# Reading a minibinder interface on a DUF4369 protein

A phenylalanine on one of the target's strands lay at the heart of this site, surrounded by side chains from all four helices of a 65-residue minibinder. The target was a DUF4369 domain-containing protein from a Weeksellaceae bacterium. Every structure here was computed, and every verdict on binding was predicted from a modelled interface rather than measured.

Target sequence: MLKQLYIFLFSMALFTASAQKMEADGFILSISDVKSEKYKTEFFGRVQNITEHTGTYRIQKGGRQIATQKFTLMNMDGSPTLNFRTAQDTGNTLSYQPETKTFDFAGENHKARNTSNTENLILSGLLVYAKYLENNGE

Starting binder: MSEELRILIKFIKDNIPEEEVEPYLDLLFKLSKDPDALDDLTKEEKSIVSIYLLGLRDYYRKKNQ

Structure prediction before any mutation:
């Protein structure tokens, strides 16, 4: 029924606009305004299949907002990278290793807390980044 | 020189500290001459390539505004 399909699609759009949260290690981590795209791009004559998720991240601890800015999860042919922007630069990029469920970041390998879906993967990377900011006095 | 090279060289120089640009430029020129190397990237190289792709995406999205 076309009317029922429209209602279903509208409901999914409202749900995907909702914030997703993770509370871990004293942090409250969230993402919002998540948009997802699949596209092909050409890079030096080679076609790359890109799945891209963009949105806004937020890091809070002890009732304080630590950071909020844009994130991009880019999956280039099964090689996911997660970028968290800062106000002043292109930000920090974590390379995700699906086989070990770990992020490579800042010369270290970090276990992903929850990889059950895309939003939890992003939040798991955000936890790694949040700990990095805390440990480096940011 | 290709448009990709021109865009990315400027992006790297504008966004990467001068003392750190050499690995970015080296990989960029390697890939421009041998794109098949995209099939065998190291962990560090994958991170660098993702930054190239962010740079290209940002350039073309700004150009289309």
């Amino acid at each position: 029924m076309l009317k029922q399909l429209y209602i279903f699609l509208f409901s999914m759009a409202l749900f995907t606009a909702s914030a997703q949260k993770m509370e871990a290690d004293g942090f409250i981590l969230s993402i919002s305004d998540v948009k997802s795209e699949k596209y092909k791009t050409e890079f030096f004559g080679r076609v790359q299949n890109i799945t891209e998720h963009t949105g806004t991240y937020r890091i809070q601890k002890g009732g304080r907002q630590i950071a909020t800015q844009k994130f991009t999860l880019m999956n280039m042919d099964g090689s996911p990278t997660l970028n968290f922007r800062t106000a002043q630069d292109t930000g920090n990029t974590l390379s995700y290793q699906p086989e070990t469920k770990t992020f490579d970041f800042a010369g270290e390998n970090h276990k992903a807390r929850n990889t059950s879906n895309t939003e939890n993967l992003i939040l798991s990377g955000l936890l790694v980044y949040a700990k990095y900011l805390e440990n480096n006095g940011e | 020189m290709s448009e990709e090279l021109r865009i990315l060289i400027k992006f790297i120089k504008d966004n990467i500290p001068e003392e750190e640009v050499e690995p970015y430029l080296d990989l960029l020129f390697k890939l421009s001459k041998d794109p098949d190397a995209l099939d065998d990237l190291t962990k560090e190289e994958k991170s660098i390539v993702s930054i190239y792709l962010l740079g290209l995406r940002d350039y073309y999205r700004k150009k289309n505004q």

That residue, target Phe43, formed a hydrophobic patch with its loop neighbour Phe44. The binder's fourth helix also covered target Met74 and Met76, while salt bridges reached target residues including Arg46, Glu52 and Arg85. Each step altered the current lead, the best design up to that point.

## Step 1: D36S/L38R

D36S/L38R yielded a binder predicted to grip the target far less firmly than the starting design. In helix 3, Ser36 gave up a salt bridge to target Arg46. Leu38 had rested against target Phe43 and Arg46, whereas Arg38 left Phe43 and put a positive charge beside Arg46. The pose shifted, plausibly through repulsion, though neither substitution was tested alone.

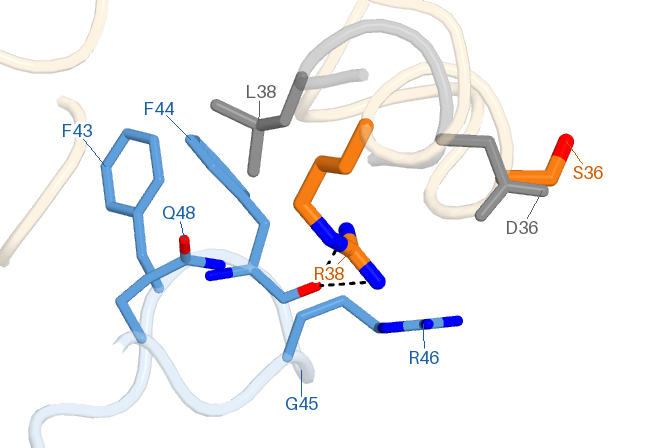
D36S/L38R near target Phe43, Phe44 and Arg46, with old side chains gray, new ones orange and target residues blue. Each close-up shows one of several predicted models, with close polar atoms joined by dashes; a bond that most other predictions lack is treated as absent in the text.

## Step 2: Y60R

With Y60R in place, the binder was predicted to outperform the starting design. Tyr60, in helix 4, had made no lasting target contact. Arg60 hydrogen-bonded to target Thr41 and the Glu42 backbone, suggesting that a long, flexible donor reached partners the ring could not. This became the current lead.

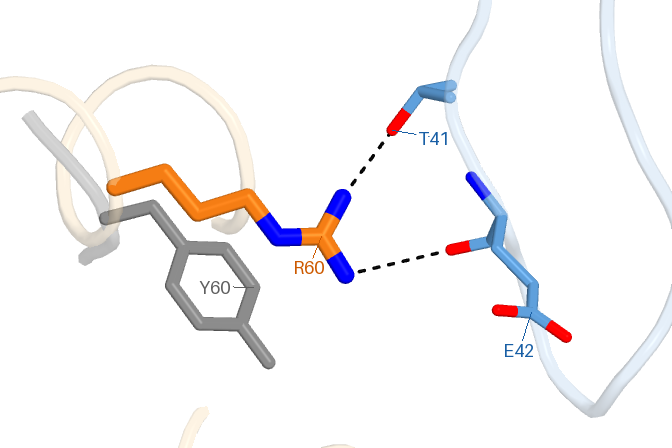
Y60R beside target Thr41 and Glu42.

## Step 3: D14N/L54F

Predicted binding of the D14N/L54F variant was impaired. Binder position 14, in helix 1, had no steady partner before or after. In helix 4, Leu54 had touched target Thr72 and Arg85, and Phe54 exchanged the latter for Asn83. Binder Leu53 lost target Met74, perhaps because the ring crowded it.

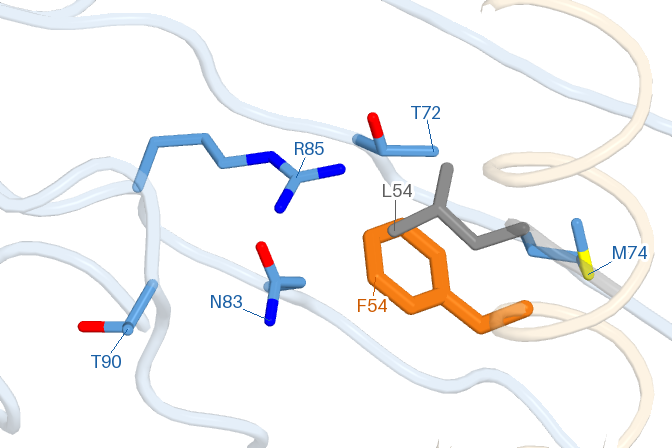
L54F among target Thr72, Met74, Asn83 and Arg85.

## Step 4: R57W

R57W gave a much weaker modelled grip than the current lead. Arg57, in helix 4, had formed a salt bridge with target Glu52. Tryptophan hydrogen-bonded to that glutamate and touched target Thr54, Thr72 and Met74, but the pose moved and helix 1 lost contacts with both target phenylalanines. Added packing apparently could not repay the lost charge and the displacement.

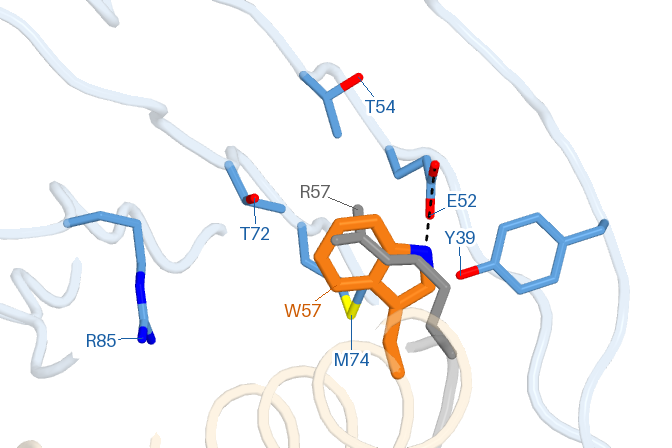
R57W with target Glu52, Thr54, Thr72 and Met74.

## Step 5: D36S/L53V

Carrying D36S/L53V, the binder was expected to underperform the current lead. Ser36 only grazed target Arg46, losing the salt bridge. In helix 4, Leu53 had spanned target Phe43, Met74 and Met76, while the shorter valine met Ile50 and Met74. Thinner hydrophobic coverage may have mattered, but the two effects could not be separated.

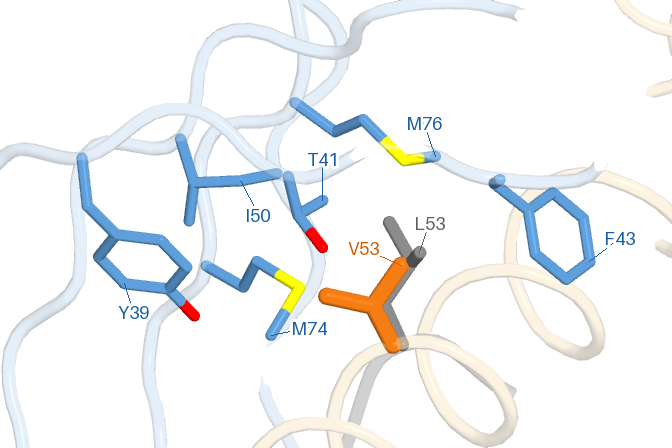
L53V near target Phe43, Ile50, Met74 and Met76.

## Step 6: Y52M/L56I

In computed binding, the Y52M/L56I variant was worse. Both helix 4 positions still touched target Phe43, although binder Leu31 no longer did. Removing an aromatic ring and adding a beta-branched side chain may have spoiled the fit around that phenylalanine, even with hydrophobic replacements.

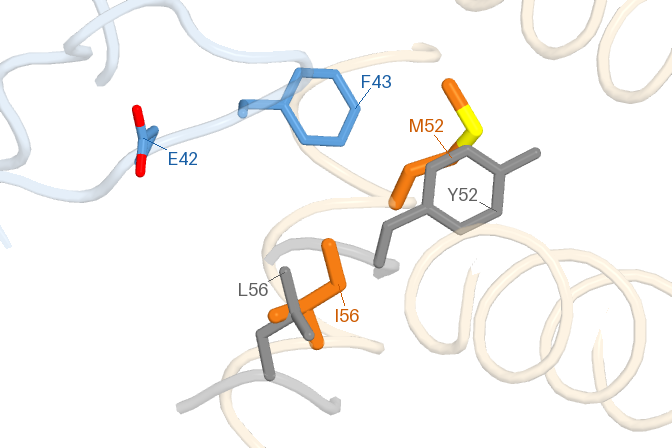
Y52M/L56I around target Glu42 and Phe43.

## Step 7: E4Q/K43T

E4Q/K43T produced a binder predicted to hold on about as firmly as the current lead, and it was not kept. Gln4, in helix 1, preserved the hydrogen bond to the target's Phe44 backbone and added one to Glu42's. Thr43, in helix 4, replaced a salt bridge to target Asp104 with a hydrogen bond. Neutral polar groups seemed adequate, unless opposing effects cancelled.

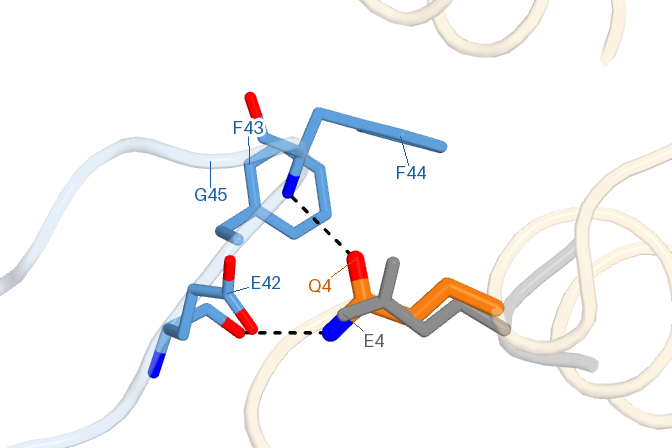
E4Q alongside target Glu42, Phe43 and Phe44.

## Step 8: K46S/L54Y

With K46S/L54Y, both in helix 4, the modelled binder fell behind the current lead. Lys46 had hydrogen-bonded to target Ser79, which the short serine scarcely reached. Tyr54 kept target Thr72 and traded Arg85 for Asn83, as phenylalanine had. Either the lost reach or the ring's fit could have been responsible.

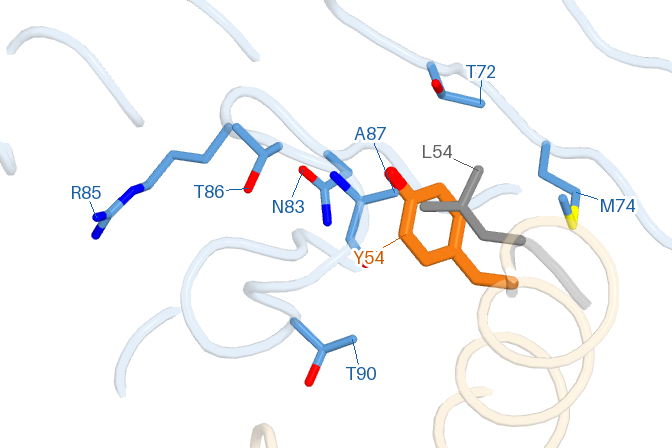
L54Y among target Thr72, Asn83 and Arg85.

## Step 9: I51L/R61I

Binding was predicted to suffer in the I51L/R61I variant. On helix 4, position 51 moved its contact from target Gly91 to Thr81 and Thr93. Ile61 surrendered arginine's salt bridges to target Glu37 and Glu52 and found no replacement. Losing those charge pairs seemed the likelier cause, though it was not isolated.

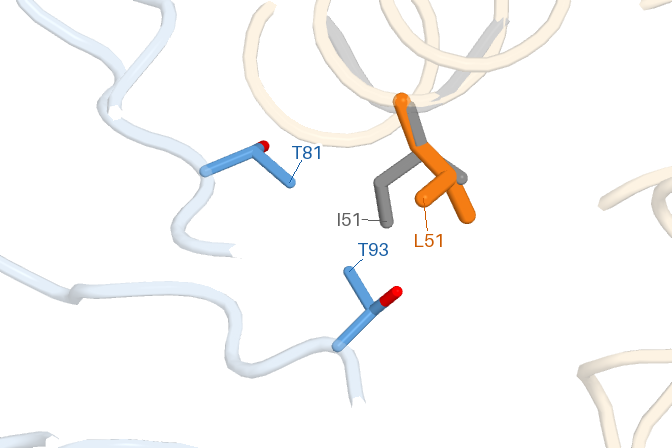
I51L near target Thr81 and Thr93, with the old binder laid onto the new pose.

## Step 10: L54V

L54V left the binder with a far looser predicted grip than the current lead. Leucine had lain against target Thr72 and Arg85, but valine merely brushed Met74. This lone substitution suggested that binder position 54 needed enough length to reach the target's strands.

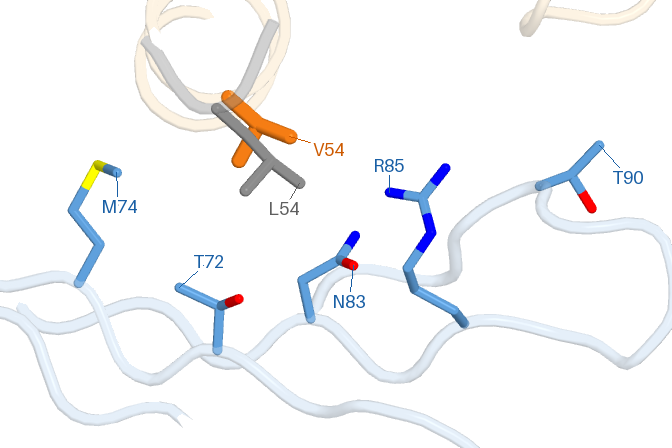
L54V facing target Thr72, Met74 and Arg85.

## Step 11: L53V/L54F

With L53V/L54F in place, the binder was computed to outperform the current lead. Val53 retained leucine's contacts with target Phe43, Met74 and Met76. Phe54 left target Arg85 and spread across Thr72, Met74, Thr81 and Asn83.

Each substitution had lost earlier with a different partner. One reading was that the smaller valine made room for the adjacent ring, although those earlier partners clouded the comparison. Both joined Y60R in the current lead.

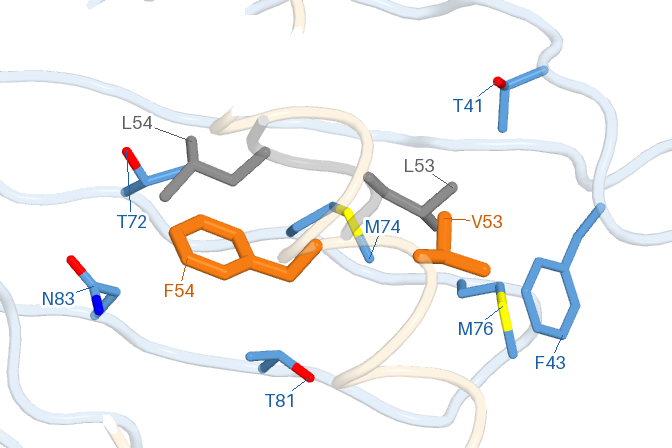
L53V/L54F against target Phe43, Thr72, Met74, Met76, Thr81 and Asn83.

## Step 12: D58M

Modelled binding of the D58M variant was impaired. Asp58, in helix 4, had paired with target Arg85, whereas methionine only skimmed that arginine and Thr72. The negative charge probably earned its place, especially as binder Arg57 also lay near target Arg85.

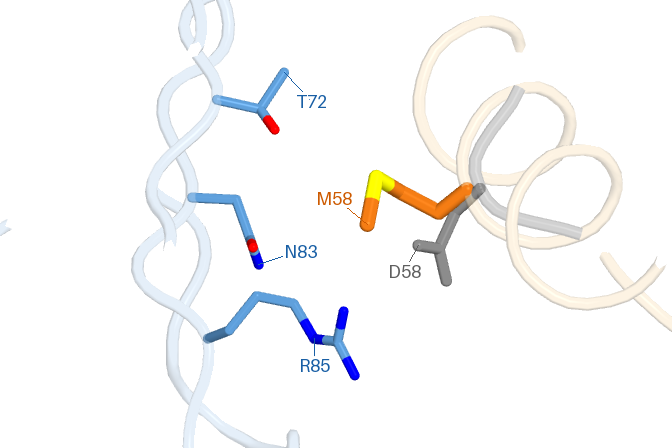
D58M beside target Thr72, Asn83 and Arg85.

## Step 13: S32A/D36S

S32A/D36S yielded a binder expected to grip more firmly than the current lead, and both were carried forward. Position 32, in helix 2, stayed against target Phe44, while Ser36 again lost the salt bridge to target Arg46. Alanine, being nonpolar and helix-favoring, may have suited the ring better, but the contacts alone did not explain the gain.

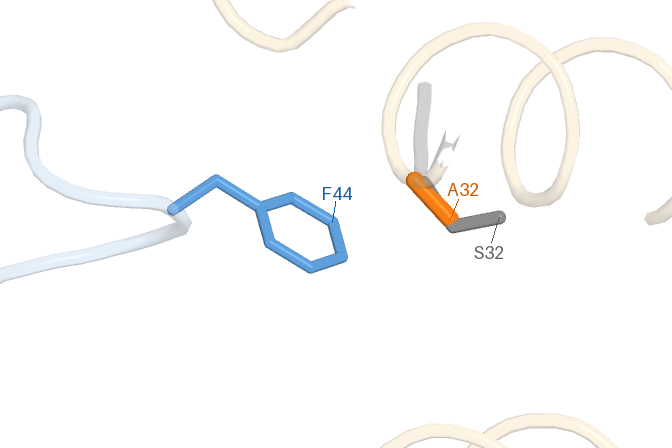
S32A next to target Phe44.

## Step 14: L38D/R61D

Bearing L38D/R61D, the binder was predicted to fall far short of the current lead, and it could not be placed reliably on the target. Leu38 had touched target Phe43 and Arg46, and Arg61 had paired with target Glu52. In the old pose, the aspartates would presumably have set one charge beside a hydrophobic ring and another against a like charge.

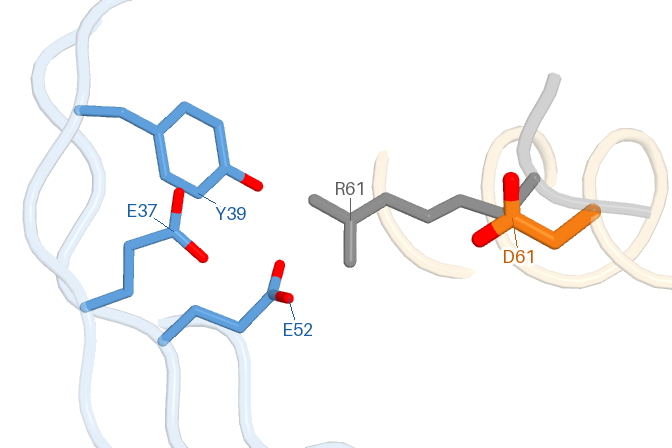
R61D near target Glu37, Tyr39 and Glu52, with the variant laid onto the earlier design's pose.

## Step 15: L8Y/L31W

Computed binding of the L8Y/L31W variant was severely impaired. Leu8, in helix 1, had touched target Phe43, and Leu31, in helix 2, target Phe44. Each new ring touched both, yet helix 1 lost contacts with target Thr90, Gly91 and Thr93. The extra bulk may have disturbed how that helix sat.

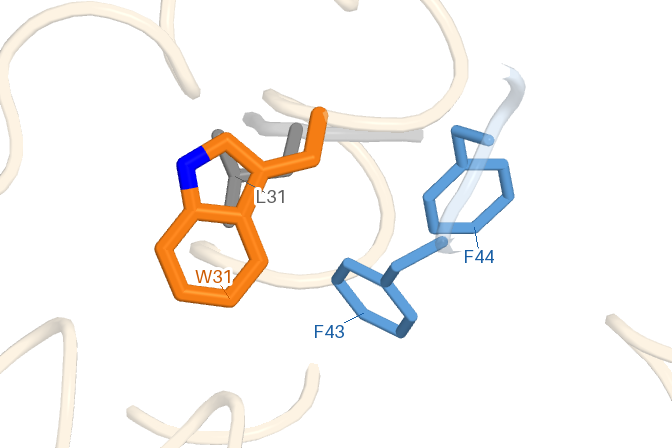
L31W beside target Phe43 and Phe44.

## Step 16: K46Y/S47L

K46Y/S47L gave a far weaker predicted hold than the current lead, with no trustworthy pose. In helix 4, Lys46 had lain along target Met76 and hydrogen-bonded to the Asp77 backbone, while Ser47 had bonded to target Gln97. Bulkier, less polar side chains probably suited this edge poorly, but there were no reliable new contacts to inspect.

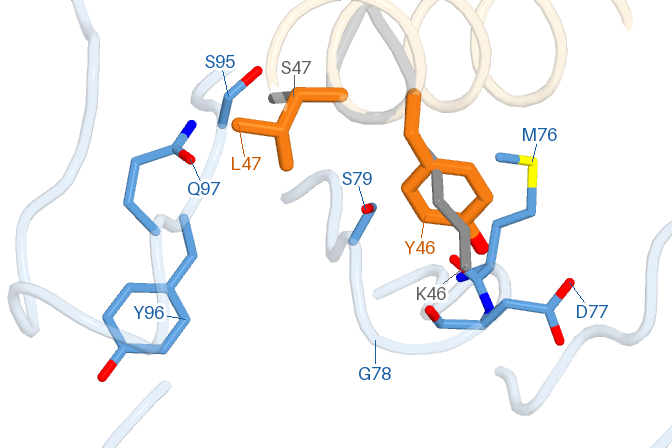
K46Y/S47L near target Met76, Asp77 and Gln97, with the variant laid onto the earlier design's pose.

## The final design

The best design came from step 13 and carried S32A/D36S/L53V/L54F/Y60R. It was predicted to bind far better than the start, with a confidently modelled interface.

Final binder: MSEELRILIKFIKDNIPEEEVEPYLDLLFKLAKDPSALDDLTKEEKSIVSIYVFGLRDYRRKKNQ

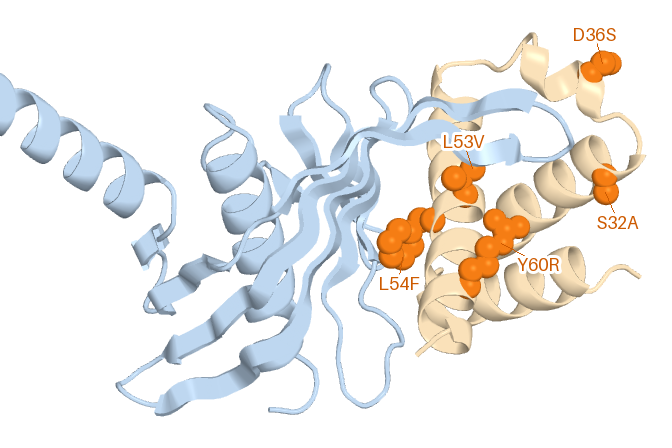
The final complex, with the target pale blue, the binder pale orange and side chains that differ from the start as orange spheres.

## What this target wanted

The predictions favored a close hydrophobic fit around target Phe43 and Phe44, supplied by binder Leu8, Leu28, Leu31, Ala32, Pro35, Leu38, Val49, Tyr52 and Leu56. Over the target's methionines and adjoining strands, they preferred binder Val53 and Phe54 together, a small side chain beside a large ring.

Around that core, they favored matched charges: binder Arg57 and Arg61 facing target Glu52, and binder Asp58 facing target Arg85. Arginine helped at binder position 60, although its contacts did not persist in the final model. Hydrogen-bonding Lys46 and Ser47 appeared worth keeping on the binder, while its charges at positions 4, 36 and 43 seemed dispensable in the combinations tried.

The predictions argued against shortening binder position 54 to valine or putting hydrophobic residues at 57 or 58. Less directly, from paired substitutions, they also disfavored a charge at 38, losing arginine at 61, and large rings at both 8 and 31.